# Designing a minibinder for an ArsR family regulator

The target is an ArsR family transcriptional regulator from Actinomycetota.

Target sequence: MTDSIVVEMRRDPPHAMEDSLRILSAISDPVRWSVLRRLSLKDECVCDLQEALDVAPNLLSYHLKVLRDANLVTATRRGRWMDYALAPGVYDTLIAALPVNSADESDSACSSEQVVNSPQGGVSR

Starting binder sequence: NELLEEMEENFDEWGERVENDPEASEAFEEAWIELMGSEEVERFFDKNEDYFEEMYDLLLDLSMYLAIKELEQ

A model of the two together, with the target as the first chain:
Amino acid sequence: MTDSIVVEMRRDPPHAMEDSLRILSAISDPVRWSVLRRLSLKDECVCDLQEALDVAPNLLSYHLKVLRDANLVTATRRGRWMDYALAPGVYDTLIAALPVNSADESDSACSSEQVVNSPQGGVSR
Amino acid sequence: NELLEEMEENFDEWGERVENDPEASEAFEEAWIELMGSEEVERFFDKNEDYFEEMYDLLLDLSMYLAIKELEQ
Repeated sequence: MTDSIVVEMRRDPPHAMEDSLRILSAISDPVRWSVLRRLSLKDECVCDLQEALDVAPNLLSYHLKVLRDANLVTATRRGRWMDYALAPGVYDTLIAALPVNSADESDSACSSEQVVNSPQGGVSR
Repeated sequence: NELLEEMEENFDEWGERVENDPEASEAFEEAWIELMGSEEVERFFDKNEDYFEEMYDLLLDLSMYLAIKELEQ
């Protein structure tokens, strides 16, 4: 199911801006920012994150779901608990979401139109 | 179904409310503890490991829904 989601995102392409906004919105919160910083140091369970961040377990789980839906963290079941880690390639995902230095947008920096390899559907190959 | 659509449509709004409104936050915690602690949920997770993340997310969303609806009533 997770593998199919990744493949379907690649095969269902035309909403790159919506995906970028979802990713950037996912990090635009103090709790979620702090979660990402802690997970950059080591994998943690909800219990450890809750203690460190002083957030109720269910509310923290909500924030973790937002991050997981944005593919910024991964979860692994441990009994009735979830252990979290940064997603593989998380920094590549974040960099790709920024509205700067996009390969598609950099080719049009010299003009108001994209001249080469720019389909009018807004989808790049 | 209509319930799943309502939960999806309101996820962001309800998330903000349960974080910022102490009464909503308390109701969310109570609903979540009740749902996640039930024997029915525990047996489901034990028998259905492949659906763990989907069910976990559903119960989280349902906990928010129940909290919001309790405050409306």

All structures and binding outcomes here are computed estimates, and none has been measured.

## The binder's loop and first two helices

Problem: Binder Glu49, in a loop, grazes target Arg77. What does E49P do?

Solution: It is predicted to be harmless, and the starting design remains the template. Pro49 makes no consistent contact, so this glutamate seems dispensable.

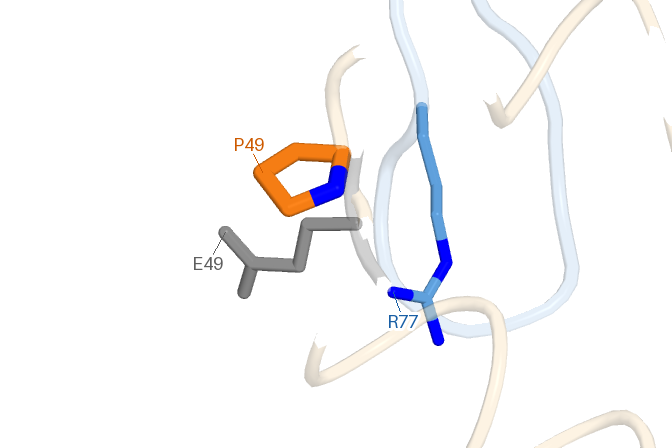
E49P beside target Arg77, with the old side chain gray, the new one orange and target residues blue. Each close-up shows one of several predicted models, with close polar atoms joined by dashes; some don't hold up in repeat predictions, and the text doesn't count them.

Problem: Binder Glu19 hydrogen-bonds to target His63 and touches Leu59, but lies near the like-charged Asp29. Binder Phe28 and Glu29 rest against target Asn58. How do E19K, F28Y and E29Q fare together?

Solution: Predicted binding is about the same, and the template stays. Tyr28 keeps its contact while Gln29 loosens. Lys19 forms a salt bridge with target Asp29 but approaches Arg32, perhaps trading one repulsion for another.

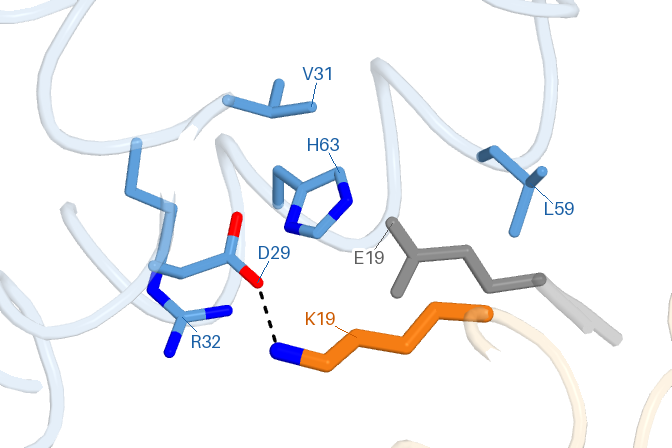
E19K among target Asp29, Arg32, Leu59 and His63.

Problem: Binder Trp32 covers target Pro57 and Asn58, Phe52 covers target Arg77 and Met82, and Gly37 has no regular partner. What follows from W32T, G37Y and F52D?

Solution: The candidate is predicted to bind worse and is dropped. It has no reliable modelled placement. Losing both aromatic rings plausibly strips away packing surface, though no single mutation can be blamed.

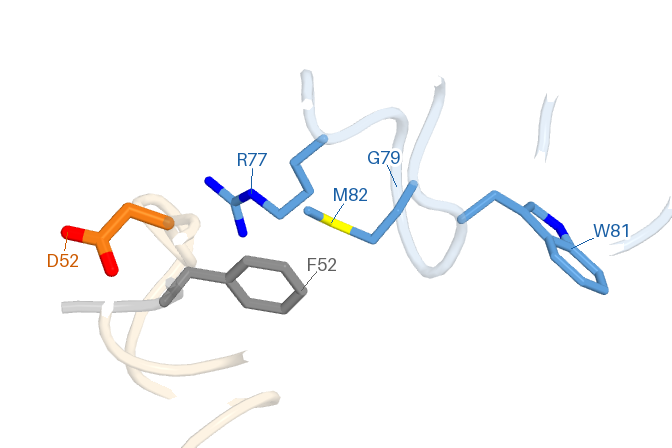
F52D near target Arg77 and Met82.

Problem: Binder Met36, in helix 2, makes no lasting target contact. Does M36D matter?

Solution: Little change in binding is expected, so the template stands. Asp36 also finds no partner. Binder Asp61 loses its salt bridge to target Lys65, suggesting that this pair contributes little.

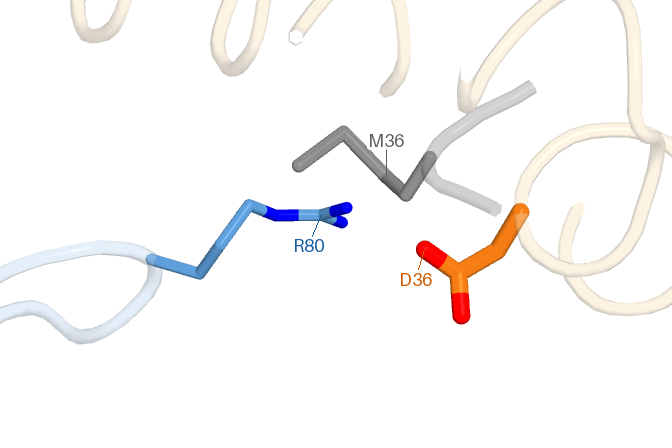
M36D with target Arg80.

## The target's basic residues and their neighbors

Problem: Binder Gly15 skims target Tyr62, and Glu49 skims Arg77. Binder Asp57 lies against target Lys65 and pairs with Arg68, close to Asp69. What about G15A, E49P and D57N?

Solution: The set is computed to be unfavorable and is discarded, with no dependable binding arrangement. Since E49P alone is tolerated, suspicion falls on the added methyl group at 15 or the lost charge at 57.

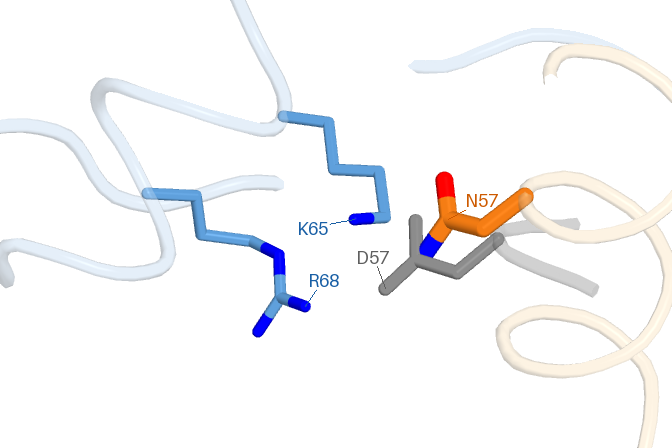
D57N beside target Lys65 and Arg68.

Problem: Binder Glu16 brushes target Tyr62, Ser25 has no steady partner, and Glu42 forms a salt bridge with target Arg80. How does a candidate with E16R, S25N and E42N compare?

Solution: It is predicted to bind better and becomes the template. Arg16 still brushes target Tyr62, Asn25 just reaches Leu59, and Asn42 hydrogen-bonds to Arg80. These modest contacts do not explain the gain.

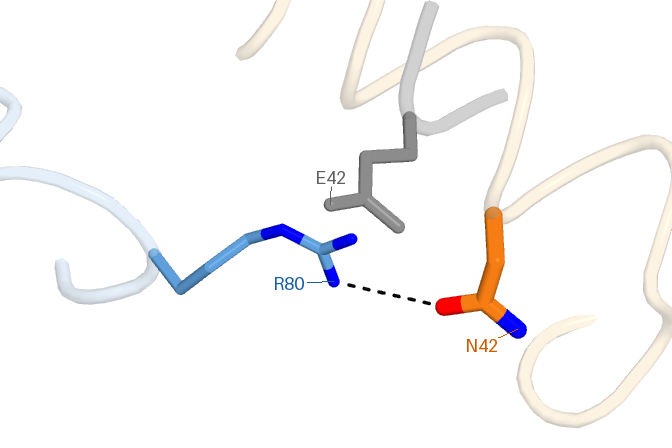
E42N beside target Arg80.

Problem: Binder Val18 lightly touches target Leu59, and Asp46 forms a salt bridge with target Arg80. What happens with V18A and D46E?

Solution: The pair is expected to hurt and is not kept. No convincing complex emerges. Glutamate preserves the charge but may misplace it, while alanine may weaken helix 1's packing.

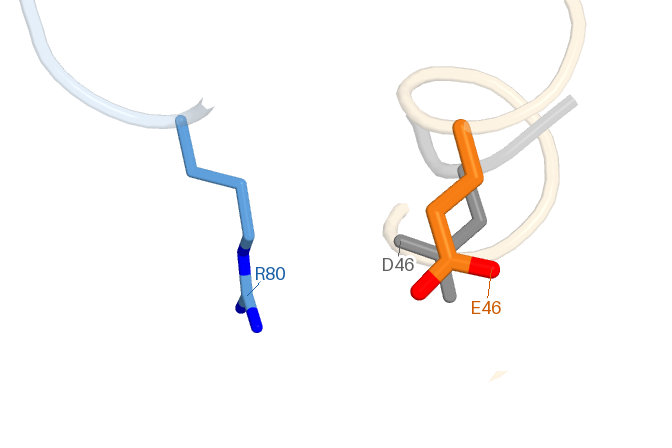
D46E beside target Arg80.

## Helix 4 and the adjoining contacts

Problem: Binder Gly15 skims target Tyr62, while Tyr56 leans on target Ser61 and hydrogen-bonds to it. What do G15A and Y56F do?

Solution: Weaker binding is predicted, so the template holds. The binder's placement becomes uncertain. Phenylalanine cannot make the hydrogen bond, but G15A now recurs in an unfavorable candidate, hinting at limited room near target Tyr62.

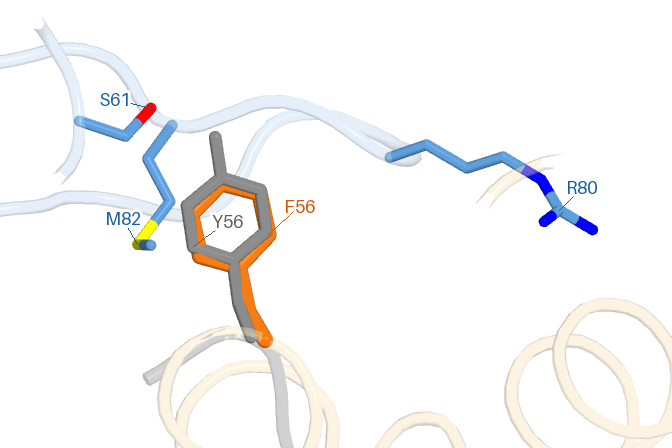
Y56F near target Ser61, Arg80 and Met82.

Problem: Binder Glu53 sits against target Met82, on a strand. What is the effect of E53L?

Solution: This lone mutation is predicted to be helpful and enters the template. Leu53 keeps the contact, and binder Trp32 gains one with target Pro57. A nonpolar side chain probably suits methionine better than a carboxylate, which is costly to take out of water.

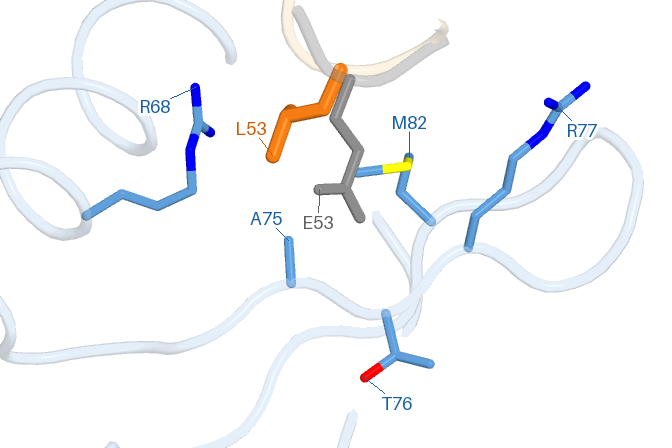
E53L among target Arg68, Ala75, Arg77 and Met82.

Problem: Binder Glu19 hydrogen-bonds to target His63 near Asp29. Binder Glu49 now rests on target Arg77 with a backbone hydrogen bond, and Tyr56 bonds to target Ser61. Where do E19L, E49P and Y56L lead?

Solution: The candidate is predicted to bind more tightly, and all three carry forward. Leu19 nestles against target Tyr62 and His63, plausibly replacing repulsion with nonpolar contact. Pro49 retains the backbone bond. Leu56 lets go of target Ser61, so the tyrosine's hydrogen bond appears unnecessary. Binder Asp61's salt bridge to target Lys65 also disappears.

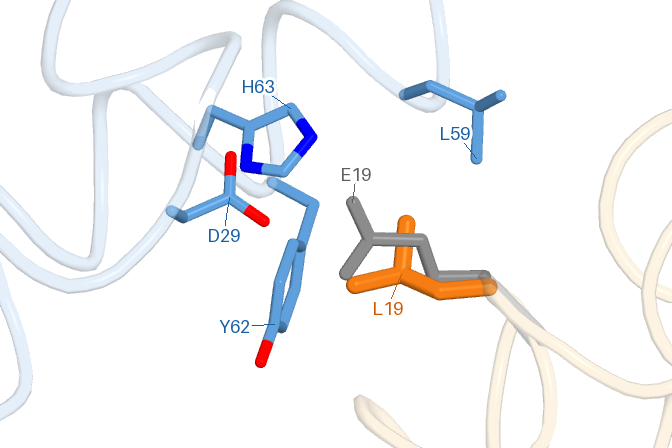
E19L among target Asp29, Leu59, Tyr62 and His63.

Problem: Binder Ile33 makes no regular target contact, and Phe52 spans target Arg77 and Met82. Do I33N and F52H change anything?

Solution: Together they are computed to be favorable, giving a new template. Asn33 remains unengaged, His52 keeps target Met82, and binder Asp50 gains a salt bridge with target Arg77. The smaller, more polar ring may preserve packing while freeing that arginine, though its share of the gain is unknown.

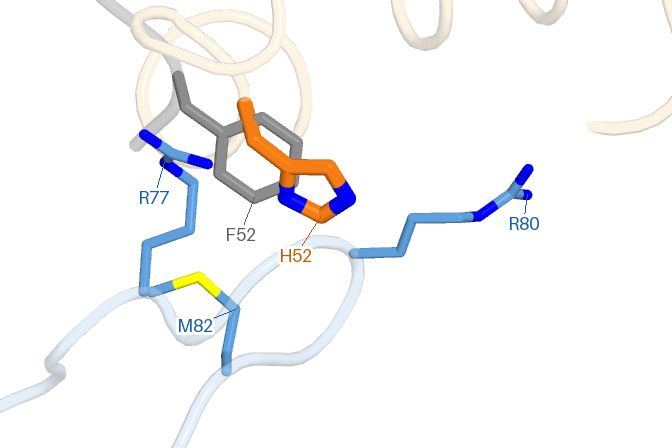
F52H near target Arg77, Arg80 and Met82.

## Around target Asn58 and Leu59

Problem: Binder Phe28 lies across target Asn58 and Leu59, Glu29 meets target Asn58, and Leu35 has no consistent target partner. What comes of F28H, E29S and L35V?

Solution: Predicted binding is far worse, and the candidate is rejected. His28 hydrogen-bonds to target Asn58 but loses Leu59, Ser29 hardly reaches Asn58, and Val35 stays unengaged. Binder His52 picks up target Arg77 as Asp50 loses it, and binder Asp57 nears target Asp69. The new hydrogen bond may be poor compensation for lost nonpolar contact.

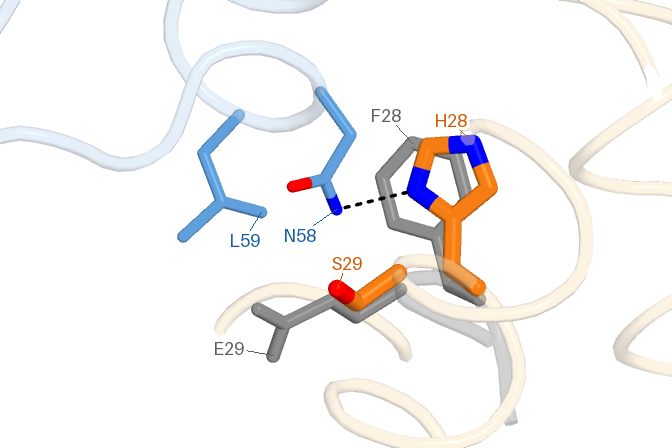
F28H and E29S beside target Asn58 and Leu59.

Problem: Binder Phe28 covers target Asn58 and Leu59, Pro49 bonds through its backbone to target Arg77, and Leu60 contacts target Ser61, Tyr62 and Lys65. How do F28Y, P49E and L60M perform?

Solution: They are predicted to be very harmful, so the template is unchanged. Yet all three positions keep their partners, and Tyr28 adds a hydrogen bond to target Asn58's backbone. The contacts leave the loss unexplained, although the longer methionine might fit poorly.

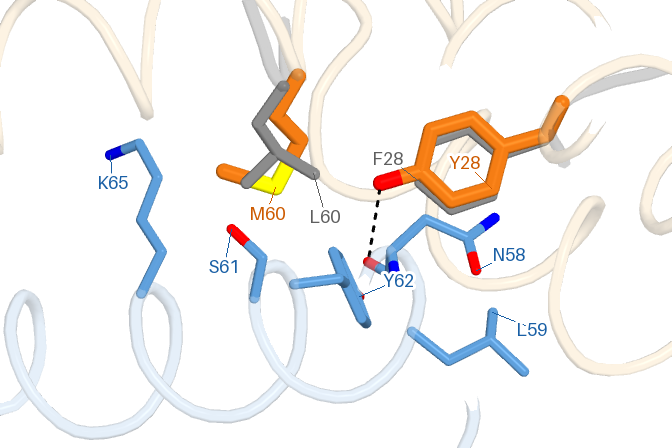
L60M and F28Y with target Asn58, Leu59, Ser61, Tyr62 and Lys65.

Problem: Binder Phe28 and Pro49 sit as before, while Asp57 touches target Lys65 and pairs with Arg68. What of F28Y, P49A and D57I?

Solution: This candidate is predicted to bind much more weakly and is set aside. No trustworthy pose is found. As with D57N, the acid facing target Arg68 is gone, a plausible cause, though the other mutations may contribute.

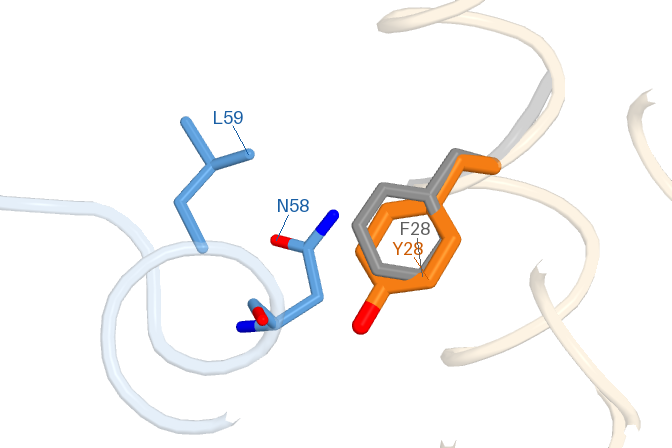
F28Y laid onto the template's pose, beside target Asn58 and Leu59.

Problem: Binder Asn25 grazes target Leu59, Asn42 now lacks a steady partner, and Asp50 pairs with target Arg77. What do N25Q, N42E and D50E bring?

Solution: They are computed to be roughly neutral and are not adopted. Gln25 settles against target Leu59, and binder Pro49 against target Arg77. Neither Glu42 nor Glu50 engages the target, so added packing may offset the lost salt bridge.

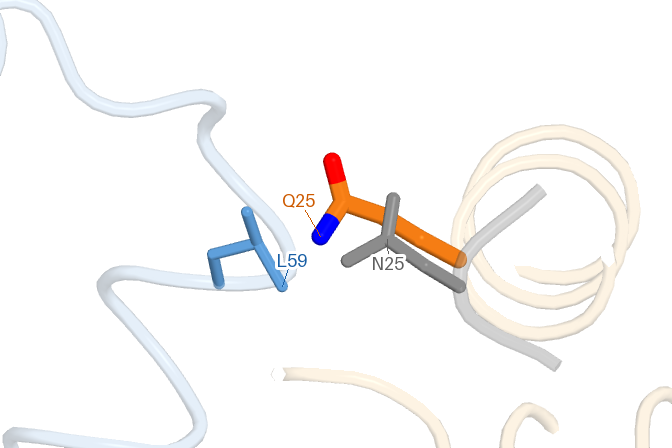
N25Q beside target Leu59.

## Around target Tyr62 and Lys65

Problem: Binder Leu60 contacts target Ser61, Tyr62 and Lys65, while Asp61 only brushes that lysine. How do L60V and D61M fare?

Solution: The pair is expected to help and is kept. Val60 holds target Ser61 and Tyr62, and Met61 takes over Lys65, probably along its hydrocarbon stem. Binder Phe28 now reaches target Tyr62, while Asp50 loses its salt bridge to target Arg77. The smaller valine may let the surfaces close together, but neither mutation is tested alone.

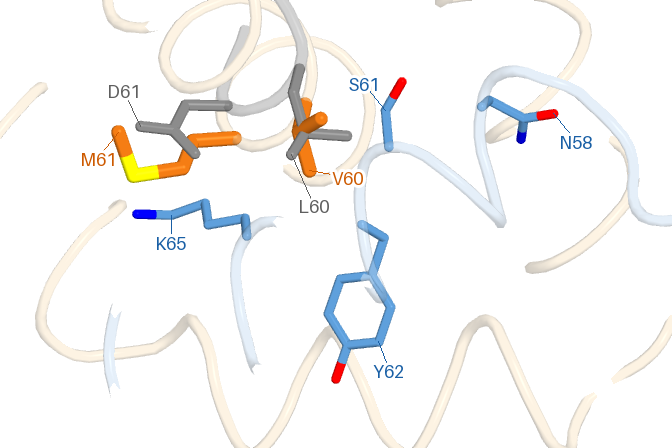
L60V and D61M with target Asn58, Ser61, Tyr62 and Lys65.

## What this target wants

That candidate is the best overall, predicted to bind far better than the start and with a confidently modelled interface. It carries E16R, E19L, S25N, I33N, E42N, E49P, F52H, E53L, Y56L, L60V and D61M.

Final binder sequence: NELLEEMEENFDEWGRRVLNDPEANEAFEEAWNELMGSEEVNRFFDKNPDYHLEMLDLLVMLSMYLAIKELEQ

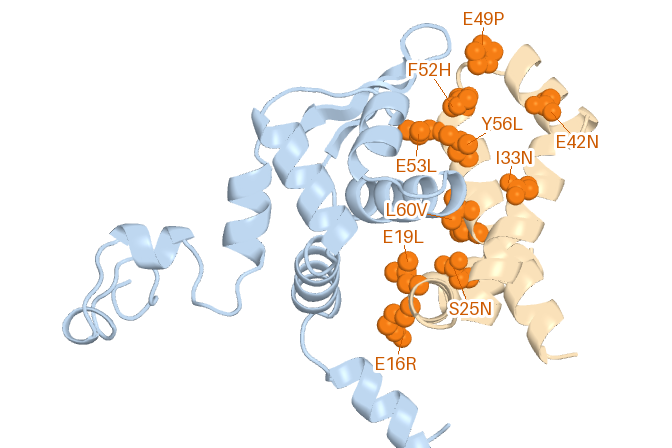
The final complex, with the target pale blue, the binder pale orange and side chains that differ from the start as orange spheres.

The predictions favor nonpolar coverage of the target helix running from Pro57 to Asp69. Binder Phe11, Leu19, Phe28, Val60 and Met64 surround target Tyr62, while binder Trp32 covers target Pro57, Asn58 and Ser61. Compact valine at 60 goes well with methionine at 61, which meets target Lys65.

At target Met82, they favor a ring at binder position 52 and leucine at 53, the only gain traced to a single mutation. In the final model, that leucine also reaches target Arg68 and Ala75. Binder Asp57, paired with target Arg68, looks worth keeping, whereas the salt bridges from binder positions 42, 50 and 61 appear expendable.

The predictions caution against enlarging binder Gly15, removing Asp57's charge, lengthening position 60, or giving up Phe28, Trp32 or the ring at 52. The same goes for combining V18A with D46E. All these warnings come from grouped mutations, so each remains tentative.